Changing an antibody Fv against a DUF2190 domain-containing protein

The target is a DUF2190 domain-containing protein, possibly just one domain of it. The site is a patch of loops and strands, centred on a stretch near the C-terminus of this sequence.

Target sequence: MLTNKRILVANYVAATAIASHQLVAYGDADDQIKTGTGTAGEKLLGASTDATAAIGERADVVLLGPTPVMYGGVVTRGDRIKADAQGRAVAAAEGDVSVGEALISGAVGDIGSVFIGR

Starting antibody Fv: VH: QVQLQQSGPRLVRPSQTLSLTCAISGDSVTKPFAAWSWIRQSPSRGLEWLGRTYYFNQWTDDYAVSVKSRITVNPDTSRNQFTLQLNSVTPEDTALYYCARTGIDEYRIRHYFAYWGQGTLVTVSS VL: QSALTQPASVSGSPGQSITISCTGTSSDGGGLAFVSWYQQHPDKAPKVLLYEVSKRPSGVSSRFSGSKSGNTASLTISGLQAEDQADYHCSSVLKNNEEVFGGGTKLTVL

Residues are numbered sequentially along each chain, not by an antibody scheme. All structures and binding outcomes here are computed predictions, not laboratory measurements.

At the start, the antibody's CDR-H3 runs along target Ala107 to Ile111, while CDR-H2 reaches target Ala19, Ser20, Met70, Gln86 and Arg88. Each step alters the incumbent, the best design so far.

1. Q: What does heavy-chain Y54F + D105S do?

A: Predicted binding is improved, and both changes carry forward. Without its hydroxyl, CDR-H2 residue 54 gives up a hydrogen bond to target Arg88, but the ring now lies against target Val108 as well as Gly109. That nonpolar surface may suit phenylalanine better. CDR-H3 residue 105 makes no lasting contact in either form, though its contribution cannot be excluded.

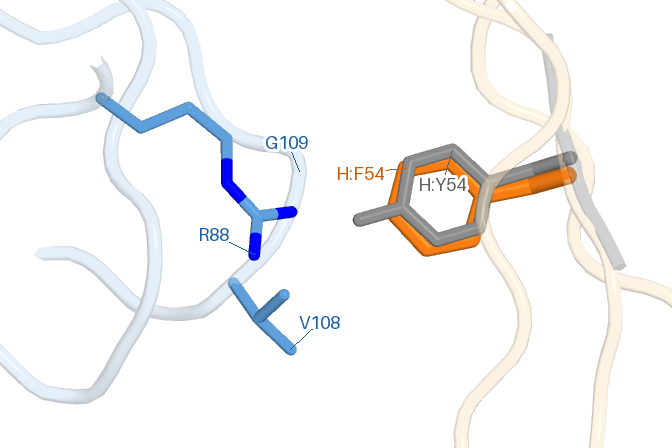
Heavy-chain Y54F, with the old side chain gray, the new one orange, and target Arg88, Val108 and Gly109 blue. Each close-up shows one of several predicted models, with close polar atoms joined by dashes; the text goes by what most predictions agree on, which may be fewer bonds.

2. Q: How does heavy-chain Q58R + I109S fare?

A: Predicted binding is essentially unchanged, so the incumbent stays. In CDR-H2, Arg58 rests against target Gln86, where glutamine forms a hydrogen bond. In CDR-H3, Ser109 loses isoleucine's packing against target Gly109 but keeps its backbone hydrogen bond to target Asp110. Heavy-chain His111 switches from target Val108 to Asp110, perhaps compensating.

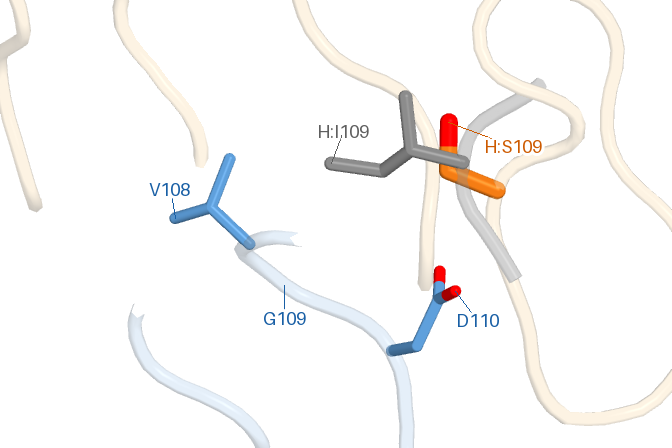
Heavy-chain I109S beside target Val108, Gly109 and Asp110.

3. Q: What follows from heavy-chain I109Y + light-chain F34V?

A: Predicted affinity falls sharply. Heavy-chain Tyr109 touches target Val108 and Gly109 but loses the backbone bond to Asp110. In CDR-L1, valine gives up phenylalanine's cover of target Gly106 and Ala107. The pose shifts, and heavy-chain Phe54 loses its packing too. Added bulk at one position, lost bulk at the other, or both could be responsible.

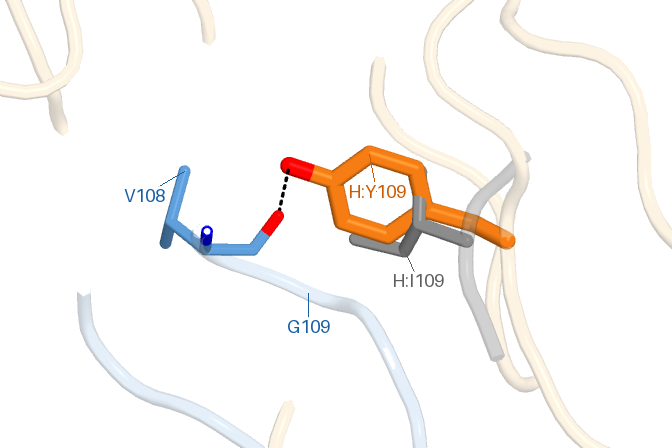
Heavy-chain I109Y near target Val108 and Gly109, with the old binder overlaid on the new pose.

4. Q: What about heavy-chain N57F + I109A?

A: The pair is expected to reduce affinity. In CDR-H2, Phe57 still meets target Ala19 but cannot make asparagine's hydrogen bond to the target Ser20 backbone. Heavy-chain Ala109 only grazes target Gly109 and Asp110, without its backbone bond, and heavy-chain Phe54 again disengages. These losses plausibly add up.

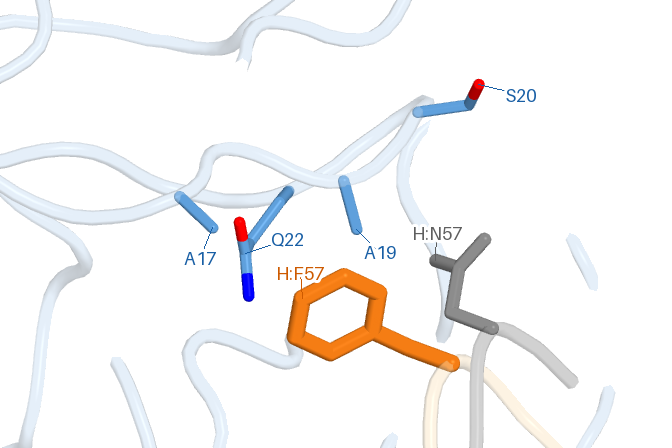
Heavy-chain N57F with target Ala17, Ala19, Ser20 and Gln22.

5. Q: How does heavy-chain I109M + light-chain V35L compare?

A: Predicted affinity holds level, and neither change is kept. Methionine, hydrophobic and flexible, preserves isoleucine's contact with target Gly109 and its backbone bond to target Asp110. Heavy-chain Tyr107 lets go of target Ile111, while heavy-chain His111 gains a possibly offsetting bond to target Asp110. Light-chain residue 35 stays outside the interface.

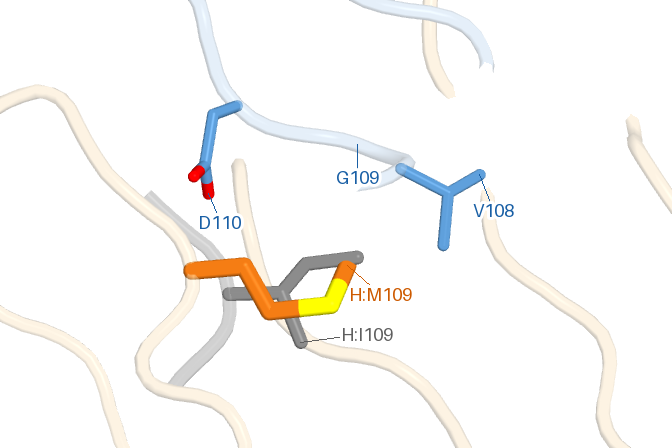
Heavy-chain I109M alongside target Val108, Gly109 and Asp110.

6. Q: What is the effect of heavy-chain P32L?

A: Predicted binding is about the same, leaving the incumbent in place. Neither proline nor leucine at this CDR-H1 position engages the target steadily, so the added hydrophobic surface probably goes unused.

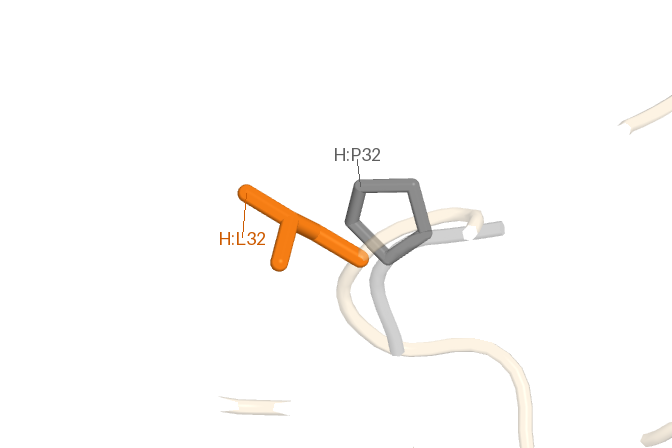
Heavy-chain P32L, with no target residue near enough to draw.

7. Q: What happens with light-chain A33L?

A: Expected affinity hardly moves, and alanine stays. Leucine extends from CDR-L1 to brush target Val75, Thr76 and Ser105, where alanine has no regular contact. Heavy-chain Arg108 also gains a hydrogen bond to the target Ser105 backbone. Extra contacts alone do not guarantee a better prediction.

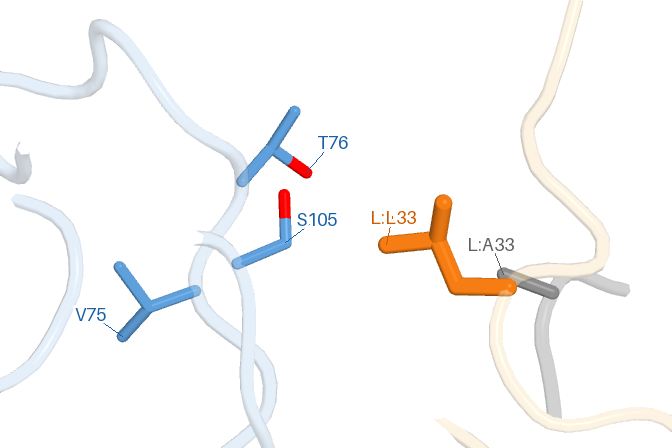
Light-chain A33L near target Val75, Thr76 and Ser105.

8. Q: How does the design respond to light-chain F34Y?

A: Predicted binding is effectively unchanged, so phenylalanine remains. The ring still covers target Gly106 and Ala107, and the new hydroxyl bonds to the backbone of that glycine. Elsewhere, heavy-chain Gln58 loses its bond to target Gln86. The new bond may merely repay the cost of stripping water from the hydroxyl.

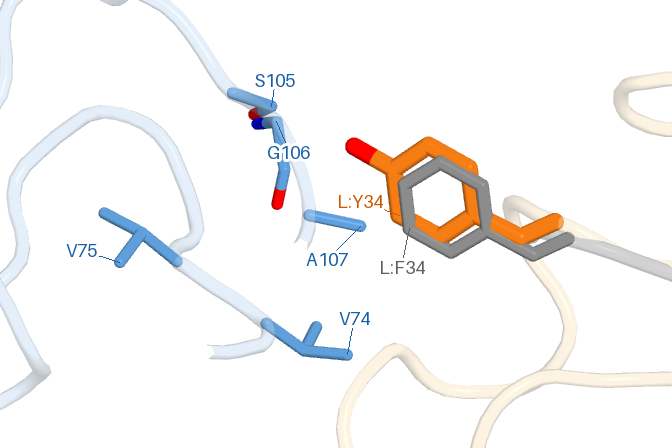
Light-chain F34Y with target Val74, Gly106 and Ala107.

9. Q: What comes of heavy-chain F33I + Y107R?

A: The pair is neutral for predicted affinity and is not retained. In CDR-H1, Ile33 loses phenylalanine's contact with target Ile111 and only skims Gly109. In CDR-H3, Arg107 loses tyrosine's packing against target Leu2 and Ile111 but preserves the backbone-to-backbone bond with the latter. Neither ring appears essential here.

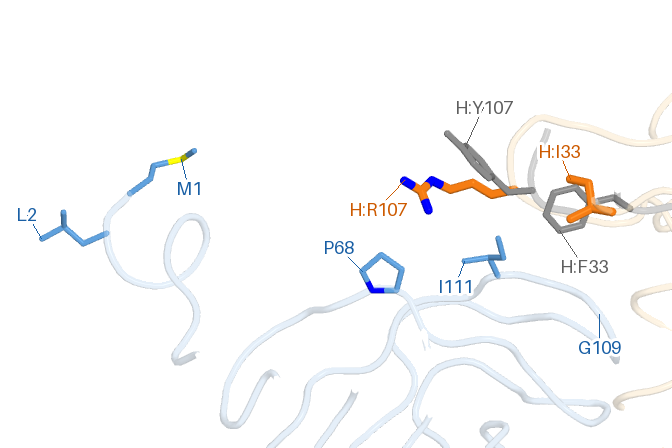
Heavy-chain F33I + Y107R around target Leu2, Gly109 and Ile111.

10. Q: Where does heavy-chain F56Y + T60D lead?

A: Predicted binding roughly matches that of the incumbent, which stays. In CDR-H2, Tyr56 keeps target Met70, trades Ile111 for Arg88, and bonds to the target Ser20 backbone. Heavy-chain Asp60 retains threonine's bond to target Gln86 and adds a salt bridge to Arg88. However, heavy-chain Asn57 and Gln58 lose their hydrogen bonds, so gains and losses may cancel.

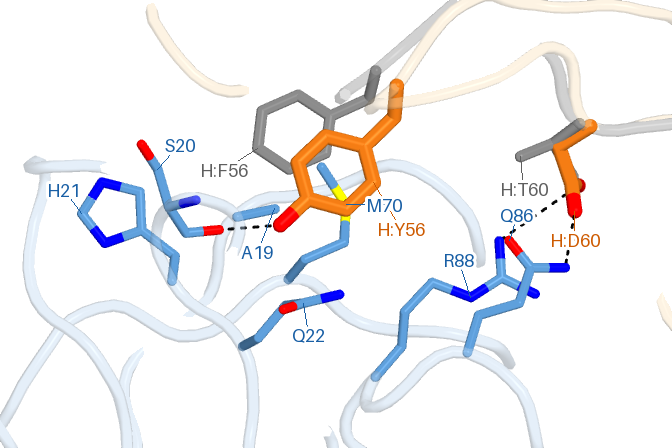
Heavy-chain F56Y + T60D with target Ser20, Met70, Gln86 and Arg88.

11. Q: What does heavy-chain I104G do?

A: Predicted affinity rises, making this the new incumbent. Neither residue at this CDR-H3 position holds a target contact, and heavy-chain Gln58 loses its bond to target Gln86, so the contacts do not explain the gain. Glycine might let the loop settle with less strain.

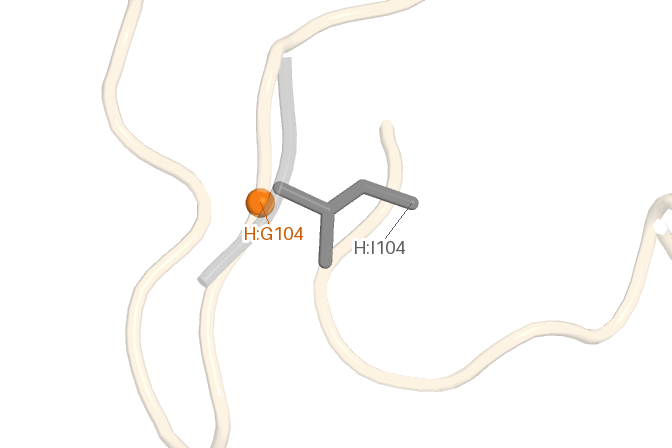
Heavy-chain I104G, with no target residue within drawing range.

12. Q: How does heavy-chain Y107I + H111L fare?

A: Predicted binding is reduced. Heavy-chain Ile107 keeps the backbone bond to target Ile111 but loses tyrosine's packing. In CDR-H3, Leu111 cannot replace histidine's hydrogen bond to the target Val108 backbone and scarcely reaches that residue. Step 9 tolerates similar losses at heavy-chain position 107, making H111L the likelier cause, though it is not tested alone.

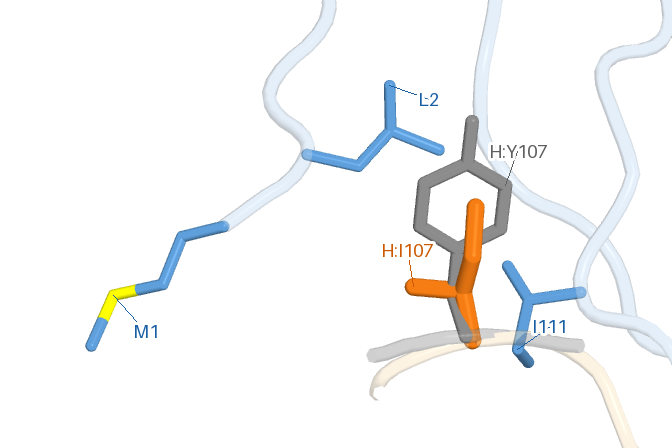
Heavy-chain Y107I beside target Met1, Leu2 and Ile111.

13. Q: What follows from light-chain V93I + E99Q?

A: The pair is expected to enhance affinity, and both changes join the incumbent. In CDR-L3, residue 93 moves its contact from target Val74 to Ala107, where the longer side chain may fit more snugly. Light-chain residue 99 has no steady partner before or after, but removing its negative charge could also matter.

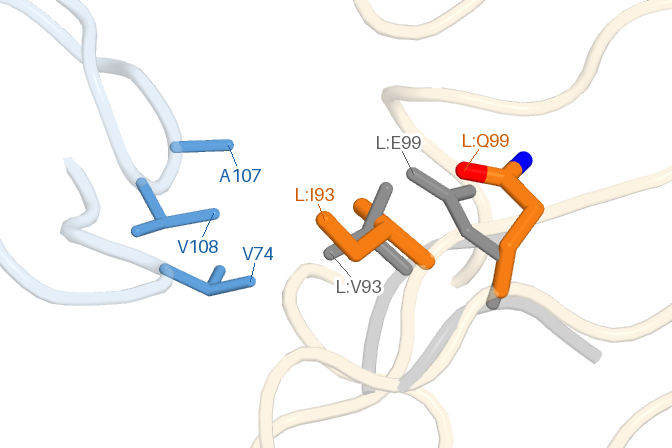
Light-chain V93I + E99Q with target Val74, Ala107 and Val108.

14. Q: What happens with heavy-chain F33K + F54L?

A: Predicted affinity falls. Heavy-chain Lys33 loses the contact with target Ile111, and heavy-chain Tyr107 stops packing there too. Heavy-chain Leu54 only brushes target Val108, where phenylalanine spans Val108 and Gly109. Since step 9 tolerates losing heavy-chain Phe33, the missing ring at 54 or the new charge at 33 is the more plausible cause.

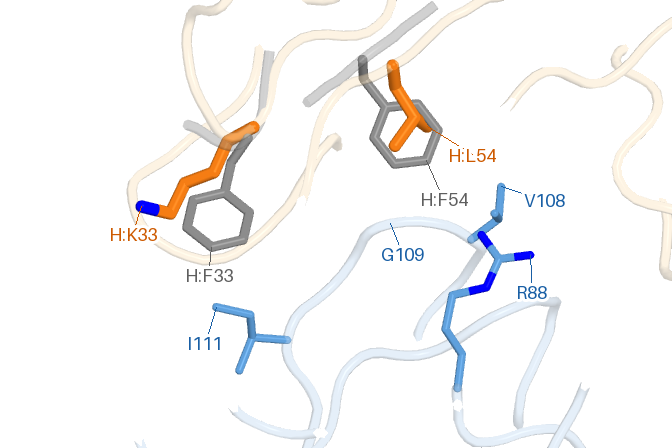
Heavy-chain F33K + F54L near target Arg88, Val108, Gly109 and Ile111.

15. Q: How does heavy-chain N57H + light-chain G29E compare?

A: Predicted binding is much the same, and the incumbent stands. Like asparagine, histidine rests on target Ala19 and hydrogen-bonds to Ser20, apparently filling a similar role. In CDR-L1, Glu29 gives up only glycine's faint contact with target Val74.

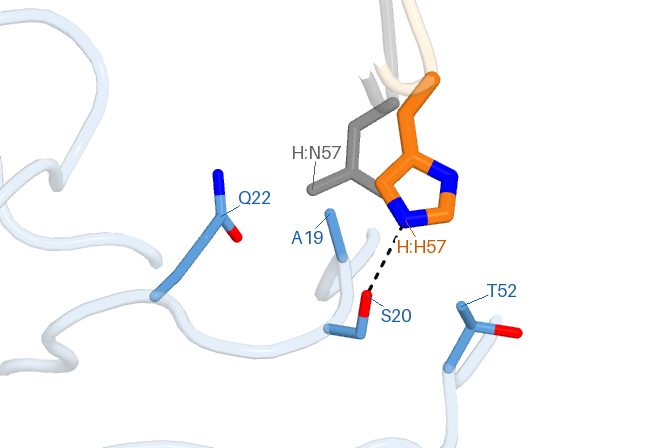
Heavy-chain N57H alongside target Ala19, Ser20, Gln22 and Thr52.

16. Q: What is the effect of heavy-chain F56L?

A: Predicted affinity stays about level, so the change is not adopted. Leucine preserves the contacts with target Met70 and Ile111 and adds Gly109, suggesting that this patch accepts hydrophobic bulk with or without a ring.

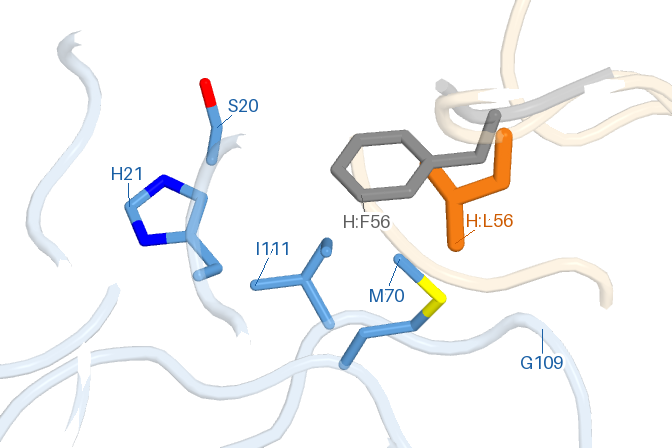
Heavy-chain F56L with target Met70, Gly109 and Ile111.

The best design is the incumbent from step 13, carrying heavy-chain Y54F + I104G + D105S and light-chain V93I + E99Q. Its predicted binding is greatly improved over the start, and its interface is modelled with confidence.

Final sequence: VH: QVQLQQSGPRLVRPSQTLSLTCAISGDSVTKPFAAWSWIRQSPSRGLEWLGRTFYFNQWTDDYAVSVKSRITVNPDTSRNQFTLQLNSVTPEDTALYYCARTGGSEYRIRHYFAYWGQGTLVTVSS VL: QSALTQPASVSGSPGQSITISCTGTSSDGGGLAFVSWYQQHPDKAPKVLLYEVSKRPSGVSSRFSGSKSGNTASLTISGLQAEDQADYHCSSILKNNEQVFGGGTKLTVL

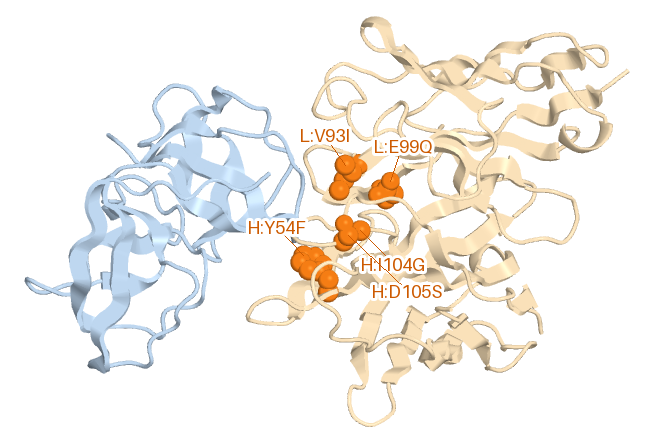
The whole final complex, with the target pale blue, the binder pale orange, and side chains that differ from the start as orange spheres.

The predictions favor a binder that covers target Gly106 to Ile111 with nonpolar side chains: phenylalanine at heavy-chain 54, phenylalanine or leucine at heavy-chain 56, an aromatic ring at light-chain 34, and isoleucine at light-chain 93. Around these, they favor side chains that hydrogen-bond to the target backbone: heavy-chain Asn57 to Ser20, heavy-chain His111 to Val108, and the unvaried light-chain Asn97 to Gly72. Heavy-chain 109 accepts isoleucine, methionine or serine, all of which keep its backbone bond to target Asp110. Small residues are favored at heavy-chain 104 and perhaps 105, despite making no steady contact.

Extra polar contacts with target Ser105, Gly106 or Arg88 bring no predicted gain. The changes to avoid, each seen only within a pair, are tyrosine or alanine at heavy-chain 109, nonpolar replacements at heavy-chain 57 or 111, lysine at heavy-chain 33, and loss of the ring at heavy-chain 54 or light-chain 34.